# Nanobody substitutions at the surface of a bacterial spermine/spermidine acetyltransferase

The target is a bacterial spermine/spermidine acetyltransferase, an enzyme that transfers acetyl groups to polyamines. The site combines an exposed helix with neighbouring strands and residues near both ends of the chain.

Target sequence: MVELRKINRDNYEECLNLHTTDTNVDFVDPVAWSLAEAWVLYDDSRPFAIYADNVMVGYVLMYIGENNPQIINFMIDSRFQKRGYGSAAARLCVEYLWKEYNASRISLPVNLENITAQKFWSNIGFEITDDMEDGYLYMRLYIPEKYV

The binder is a 126-residue nanobody, starting from this sequence: QVQLQESGGGLVQPGSSLRLSCAASGFTFSYYAMHWVRQAPGKGPEWVSIITALFDVENYATSVKGRFSISRDNPSKTLYLQMNSLRPEDSAVYYCARSRTIIVSADGPLDDLDYRGQGTQVTVSS

This is the structural model for those sequences.
């Protein structure tokens, strides 16, 4: 049972101790770095912890600035991978941006070399674009017109 | 003008099944996450389940997980709760409710609801 929860004084230290596999270390910022960025960009950043059955299993930072909603710094702790938690959390992120910020289009940057992440996001409904920047490509999901 | 009308409750024996329905009107049903909440006599409300709007993501209270199943039919604007293996402690008035958000507060999902119906009574008794 997966949910997004706010990060606060009671859970932030646990969030800082989340870690990914060695193969993902080069593609995902440490949570501490991501939270520092979220603090600097406070008005436009939406960081959350990912919980499954009341256990913290991951972290996500979303960006809502410049009318350009994005999912960035998405990770599931290596202890909890391969259980469907990532897929469920990713869908909740799309629902959150759509419902709370009226997003009709959601973007995410992914490393060009990270084929696993590209396949993961494609399974959620994101499509690869030709929009690239410094070794990253953007993937995009359009909310179906009947929901906009 | 938001209206939620629950039905399908009744008196049943332990181990029985029931299916609750909630007919929605006065808002765009497909745009909202929907919940079931229950309240036993003399107790506060207890959150039971959610189904989200876009992907139909489901969550359940620990007390009902594995026994209850939430679903929705957007064309008919109807929310459902299939309740299996009913127990005496499941006896309550069951309400469907509409969500303002999908982010769960520290105090639980009850703080995130903006409308509920009149309820349907479920009584599980031998």
């Amino acid at each position: 049972m997966v949910e997004l929860r706010k990060i606060n004084r009671d859970n932030y230290e646990e969030c800082l101790n989340l870690h990914t596999t060695d193969t993902n270390v080069d593609f995902v910022d440490p949570v501490a770095w991501s939270l520092a960025e979220a603090w600097v960009l406070y008005d436009d950043s939406r960081p959350f912890a990912i919980y499954a059955d009341n256990v913290m299993v991951g972290y996500v930072l979303m960006y809502i600035g410049e009318n350009n909603p994005q999912i960035i710094n998405f990770m599931i702790d290596s202890r909890f991978q391969k259980r469907g938690y990532g897929s469920a959390a990713a869908r909740l992120c799309v629902e959150y941006l759509w419902k709370e910020y009226n997003a009709s289009r959601i973007s995410l940057p992914v490393n060009l070399e990270n084929i696993t992440a590209q396949k993961f996001w494609s399974n959620i409904g994101f499509e690869i674009t030709d929009d690239m920047e410094d070794g990253y490509l953007y993937m995009r999901l359009y909310i179906p017109e009947k929901y906009v | 003008q938001v209206q939620l009308q629950e039905s399908g409750g009744g008196l049943v024996q332990p181990g029985s099944s029931l299916r609750l329905s909630c007919a929605a009107s006065g808002f765009t049903f497909s745009y909202y996450a929907m919940h079931w909440v229950r309240q036993a006599p003399g107790k506060g409300p207890e959150w039971v389940s959610i189904i989200t709007a876009l992907f139909d993501v489901e969550n359940y209270a620990t007390s009902v997980k594995g026994r209850f199943s939430i679903s929705r039919d957007n064309p008919s604007k109807t929310l459902y709760l299939q309740m299996n293996s009913l127990r005496p402690e499941d006896s309550a008035v069951y309400y469907c409710a509409r969500s303002r958000t999908i982010i769960v507060s520290a105090d639980g999902p009850l703080d995130d609801l903006d409308y509920r119906g009149q309820g349907t009574q479920v009584t599980v008794s031998s």

Numbering runs sequentially along each chain and follows no antibody scheme. The binder's CDR2 loop meets the target helix around R91, V94, E95 and W98. CDR3 reaches from target L92 and Y96 to the strand residues E3, L4 and F48, while CDR1 touches target W98, K99 and Y147.

Every structure and binding effect described here is computed, not measured. Each mutant is made from the best design so far and compared with it.

## 1. I102K

Binder I102, in CDR3, rests against target L92, E95 and Y96. Does I102K reduce binding?

Yes, predicted binding falls sharply, and the substitution is dropped. The mutant has no reliable modelled position on the target. Although lysine could in principle pair with target E95, this spot probably needs a nonpolar side chain to cover the neighbouring leucine and tyrosine.

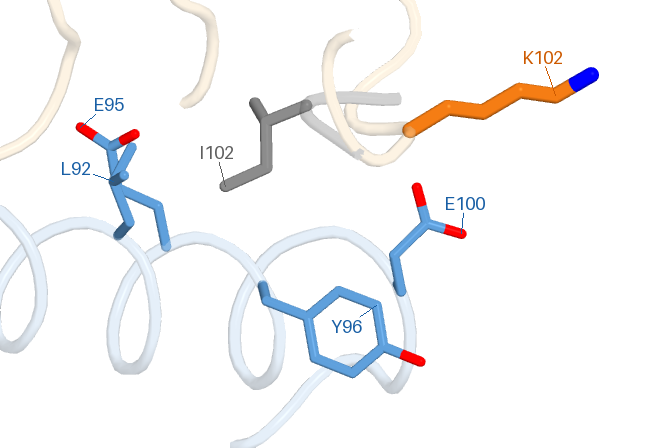
Binder I102K, with the old side chain in gray, the new one in orange, and target L92, E95, Y96 and E100 in blue. Throughout, dashed lines are the polar contacts of just the one model drawn; some don't hold up in repeat predictions, and the text doesn't count them.

## 2. F55Q

Binder F55, in CDR2, lies against target R91, V94 and E95 and makes a backbone hydrogen bond with E95. Could F55Q give the binder a tighter hold?

No, the expected hold is much looser, with no dependable bound arrangement, so F55 stays. Polar, flexible glutamine probably cannot replace a flat ring lying over valine and the hydrocarbon stems of arginine and glutamate.

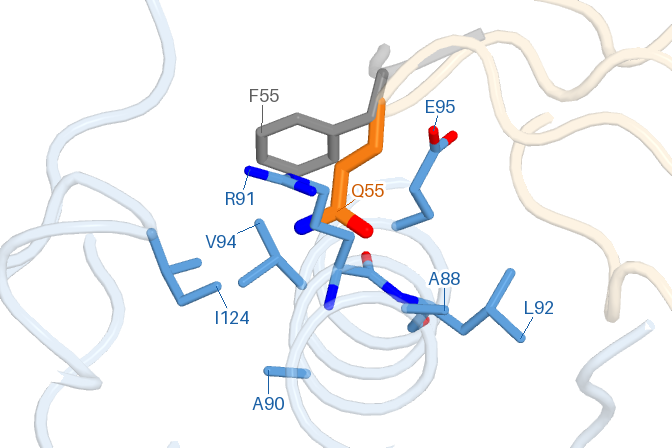
F55Q laid onto the earlier design's pose, near target R91, V94, E95 and I124.

## 3. Y31D, F55E and I103W

Binder Y31 touches target W98 and Y147, binder F55 covers the helix, and binder I103 sits against target L4, F48 and Y96. Would Y31D, F55E and I103W together hurt how this binder sticks?

Yes, they are predicted to hurt greatly, and none is kept. The mutant cannot be placed with confidence. Trading aromatic rings for carboxylates may cost packing, and tryptophan may be too bulky, but these effects cannot be separated.

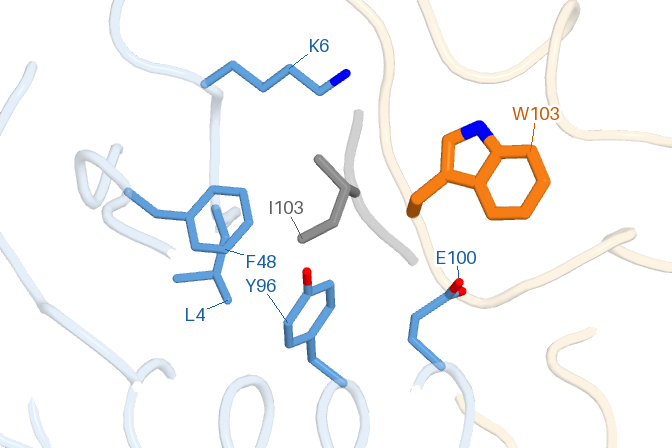
I103W laid onto the earlier design's pose, near target L4, F48 and Y96.

## 4. L54Y

Binder L54, in CDR2, nestles among target E95, W98, I143 and Y147, with a backbone hydrogen bond to E95. In which direction, if any, does L54Y move binding?

Downward: predicted binding deteriorates, and leucine stays. No trustworthy complex emerges. Tyrosine is longer and more rigid than leucine, so it may fit poorly in a space already bordered by the target's own rings.

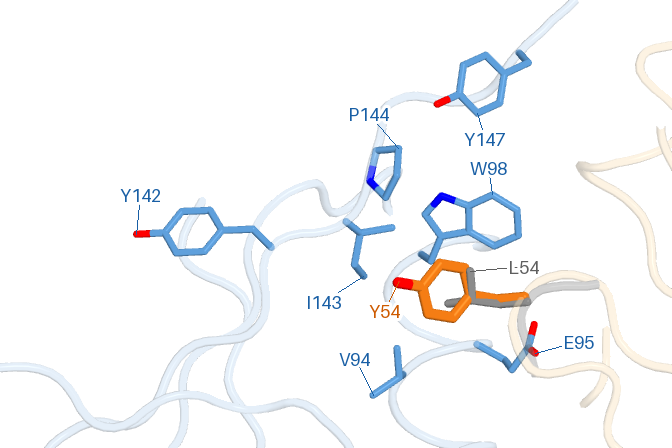
L54Y beside target E95, W98, I143 and Y147.

## 5. F55Y, E58T and A106E

Binder F55 contacts target R91, V94 and E95, whereas binder E58 in CDR2 and A106 in CDR3 have no lasting contacts. Does combining F55Y, E58T and A106E reduce binding?

No, predicted binding increases greatly, and this mutant becomes the best design so far. Y55 keeps the phenylalanine's contacts. T58 forms a backbone-to-backbone hydrogen bond with target M1, and binder N59 trades its bond to the target's V2 backbone for bonds to the M1 backbone and E3. E106 hydrogen-bonds to target N8, though it also approaches the like charge of target D10.

Better pairing with the target's N-terminus plausibly contributes, but no single substitution can take the credit. All three are carried forward.

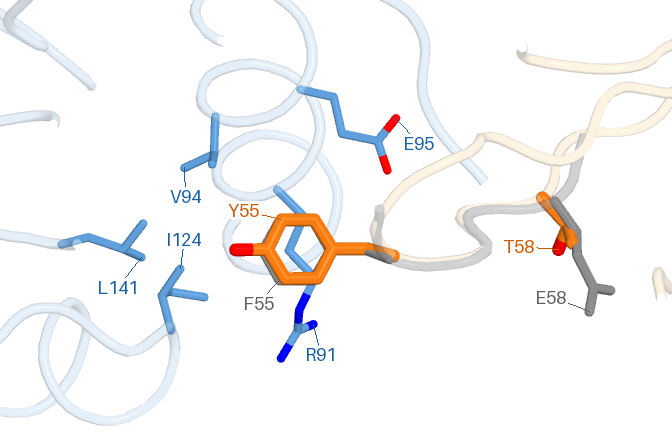
F55Y and E58T, with target R91, V94, E95, I124 and L141.

## 6. Y55F, V104T and E106D

Binder Y55 lies on the helix, and binder E106 bonds to target N8. Binder V104 touches target E3 and R5 and pairs its backbone with that of L4. Could Y55F, V104T and E106D tighten the hold?

No, the computed hold is far looser, and the set is discarded. F55 retains the ring's contacts, T104 keeps the backbone pairing and hydrogen-bonds to target E3, and D106 still reaches target N8. Packing against target R5 disappears, as does the bond from binder N59 to target E3. These modest changes do not readily explain so large a loss.

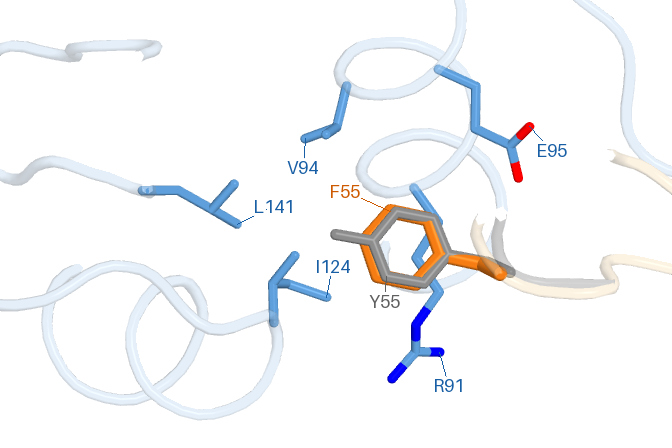
Y55F beside target R91, V94, E95, I124 and L141.

## 7. Y55I

The ring of binder Y55 spans target R91, V94 and E95. Would Y55I hurt how the binder sticks?

Yes, it is predicted to hurt badly, leaving no convincing bound model, so Y55 remains. Isoleucine is hydrophobic but short and branched. Taken with F55Q, this suggests that the position needs a broad aromatic face and that hydrophobicity alone is insufficient.

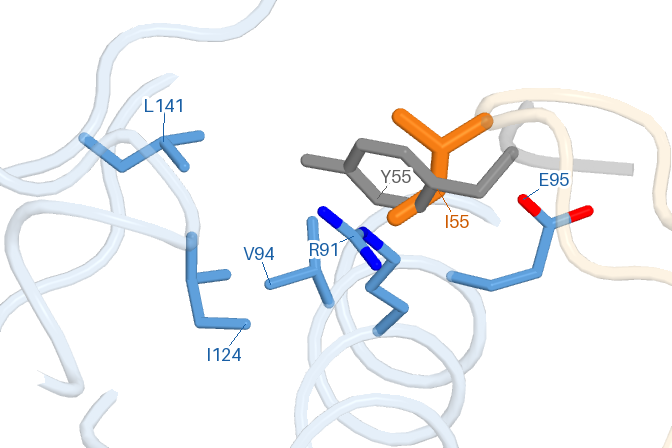
Y55I beside target R91, V94, E95, I124 and L141.

## 8. Y32Q, N59W and I103R

Binder Y32 leans on target K99, binder N59 bonds to target M1 and E3, and binder I103 covers target L4, F48 and Y96. Which way, if at all, does binding shift with Y32Q, N59W and I103R?

Steeply downward, by prediction, and none is retained. The nanobody is modelled in a different pose, where Q32 and R103 make no stable contact. W59 lies against target R91, V94, L141 and I143 and hydrogen-bonds to the I124 backbone. A charge facing the nonpolar patch may help dislodge CDR3, though it is not tested alone. New contacts at one residue need not mean a better interface overall.

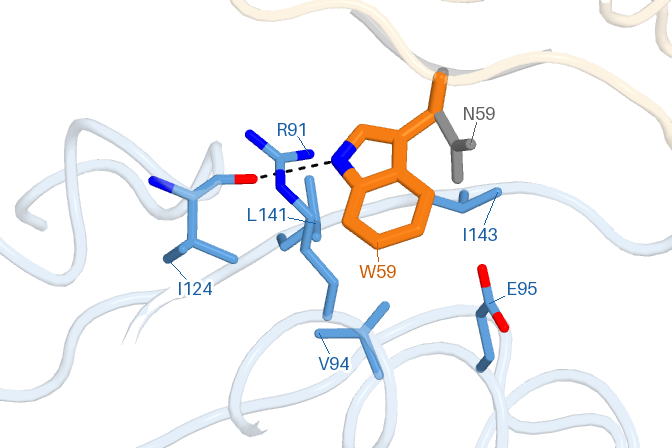
N59W with the old binder laid onto the new pose, near target R91, V94, I124, L141 and I143.

## 9. T52H, N59F and V104R

Binder T52 hydrogen-bonds to target E95, binder N59 bonds to target M1 and E3, and binder V104 runs along target E3, L4 and R5. Does combining T52H, N59F and V104R reduce binding?

Yes, it reduces predicted binding, and the mutant is set aside. H52 still bonds to target E95 and also touches L92. F59 rests on target M1 and V2, and R104 forms a salt bridge with target E3 while preserving the backbone pairing.

However, the hydrogen bonds of binder N59 are gone, binder L54 and Y55 lose their backbone bonds to target E95, and binder Y31 shifts its packing from target Y147 to K99. The lost bonds may outweigh the added packing and charge pairing.

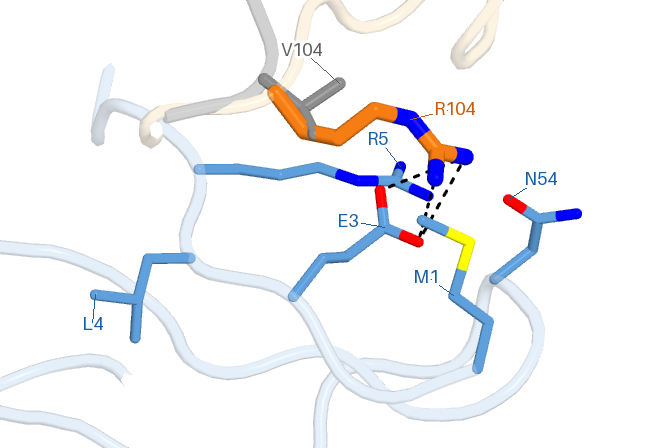
V104R beside target M1, E3, L4 and R5.

## 10. Y55F, I102L and I103S

Binder Y55 contacts target R91, V94 and E95. Binder I102 meets target L92, E95 and Y96, and its neighbour I103 meets target L4, F48 and Y96. Could Y55F, I102L and I103S give a tighter hold?

No, a much looser hold is expected, with no credible pose, and all three are dropped. Serine probably leaves the nonpolar patch poorly covered, and leucine branches differently from isoleucine. The starting design adopts a bound pose with F55, which casts suspicion on the CDR3 substitutions without isolating either.

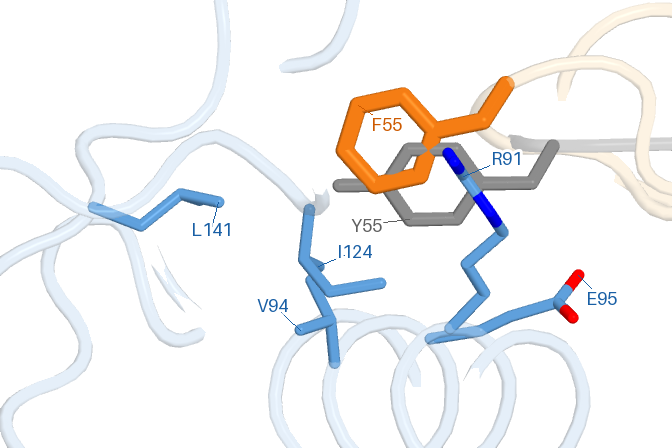
Y55F with target R91, V94, E95, I124 and L141.

## 11. Y31W, T52K and R100S

Binder Y31 now touches target Y147 and hydrogen-bonds to the K146 backbone. Binder T52 bonds to target E95, and binder R100 only grazes target E100. Would Y31W, T52K and R100S hurt binding?

Yes, the predicted damage is large, and none is kept. The bound arrangement is uncertain. Tryptophan lacks tyrosine's hydroxyl, and lysine may be too long for threonine's place despite a charge complementary to target E95. Each substitution's share is unknown.

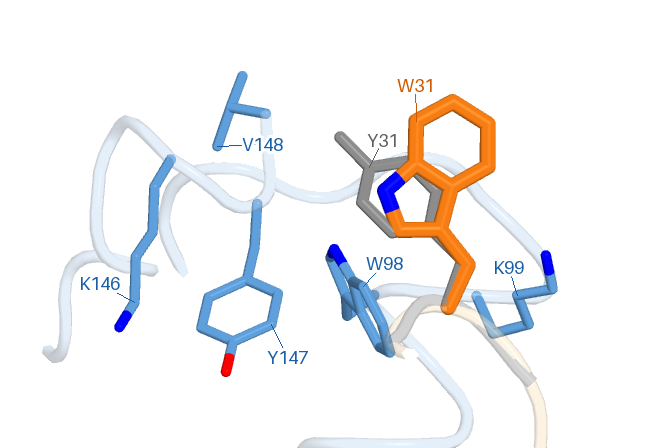
Y31W laid onto the earlier design's pose, near target W98, K99, K146 and Y147.

## 12. Y31Q

Binder Y31, in CDR1, engages K146 and Y147 near the target's C-terminus. What is the direction of any change in binding for Y31Q?

Downward: computed binding weakens, so tyrosine stays. Q31 instead touches target W98 and makes a backbone hydrogen bond with K99. Farther away, binder T58 and N59 lose their bonds to target M1, suggesting that the tyrosine helps set the angle of the whole nanobody.

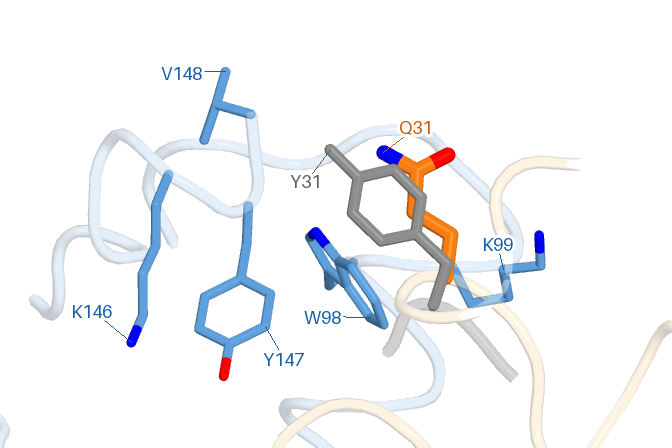
Y31Q beside target W98, K99, K146 and Y147.

## 13. R100N

Binder R100, in CDR3, makes only glancing contact with target E100. Does R100N reduce binding?

No, it increases predicted binding, and the mutant becomes the best design so far. N100 merely brushes target K99 and E100, so the contacts do not explain the gain. Removing a long, positively charged side chain near target K99 may ease repulsion or crowding.

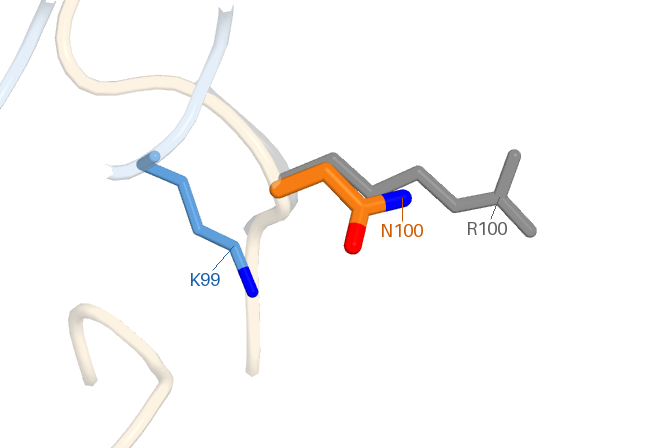
R100N beside target K99.

## 14. T52N, L54Y and Y55E

Binder T52, L54 and Y55 all hydrogen-bond with target E95. The leucine also touches target W98 and Y147, and the tyrosine target R91 and V94. Could T52N, L54Y and Y55E strengthen the hold?

No, the predicted hold is far looser, no reliable complex forms, and the set is rejected. The result fits the earlier losses from L54Y alone and from removing the ring at binder position 55. The effect of T52N is unresolved.

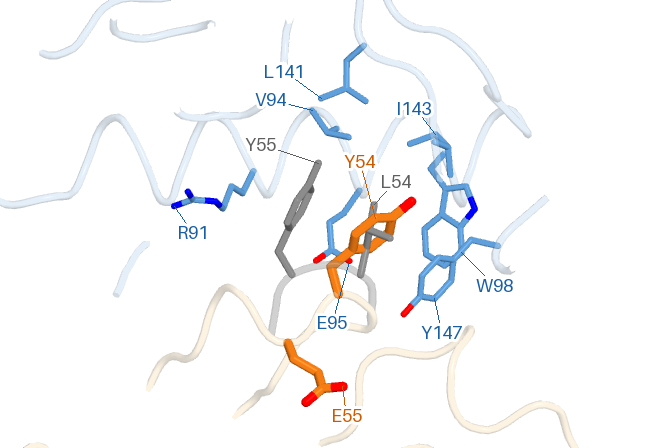
L54Y and Y55E laid onto the earlier design's pose, near target R91, V94, E95, W98 and Y147.

## 15. Y55N, V57R and N59M

Binder Y55 covers the helix, binder V57 touches target L92, and binder N59 bonds to target M1 and E3. Would Y55N, V57R and N59M hurt how the binder sticks?

Yes, they are predicted to hurt severely, and none is carried forward. With no dependable pose, the reasons are tentative. N55 lacks the ring, R57 may repel target R91, and M59 cannot reproduce asparagine's side-chain hydrogen bonds.

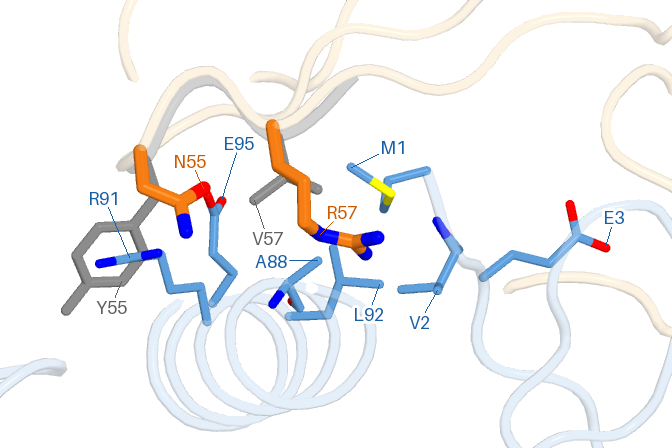
Y55N and V57R laid onto the earlier design's pose, with target M1, E3, R91, L92 and E95.

## What this target wants from a binder

The best design overall is mutant 13, which carries F55Y, E58T, R100N and A106E. It is predicted to bind far better than the start, and its interface is modelled with confidence.

Final sequence: QVQLQESGGGLVQPGSSLRLSCAASGFTFSYYAMHWVRQAPGKGPEWVSIITALYDVTNYATSVKGRFSISRDNPSKTLYLQMNSLRPEDSAVYYCARSNTIIVSEDGPLDDLDYRGQGTQVTVSS

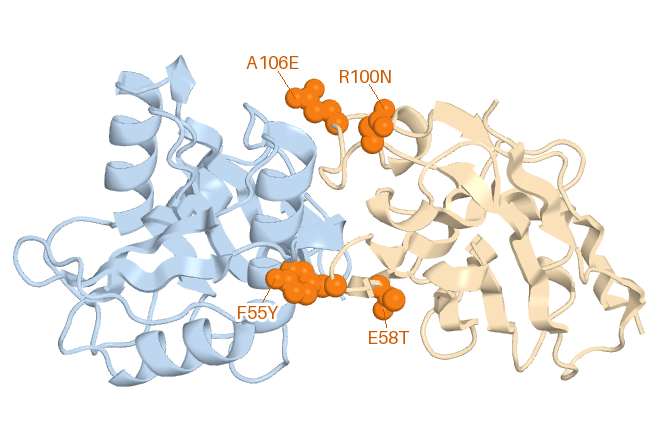
The final complex, with the target in pale blue, the binder in pale orange and the side chains that differ from the start as orange spheres.

Along the target helix, the predictions favor an aromatic ring at binder position 55, tyrosine in the best design, and leucine over tyrosine at 54. They also favor preserving the hydrogen bonds that binder T52, A53, L54 and Y55 make with target E95. In CDR3, the favored designs keep nonpolar I102 and I103 over target L92, Y96, L4 and F48.

At the edges, the predictions favor binder Y31 against target Y147, and asparagine over arginine at binder position 100. The best design holds the target's N-terminal stretch through backbone pairing at binder T58 and V104 and a small polar side chain at 59, though those positions are varied only in combination.

The predictions argue against removing the ring at binder position 55, placing charge on the target's nonpolar patch, and introducing larger side chains that gain contacts at the cost of existing backbone hydrogen bonds.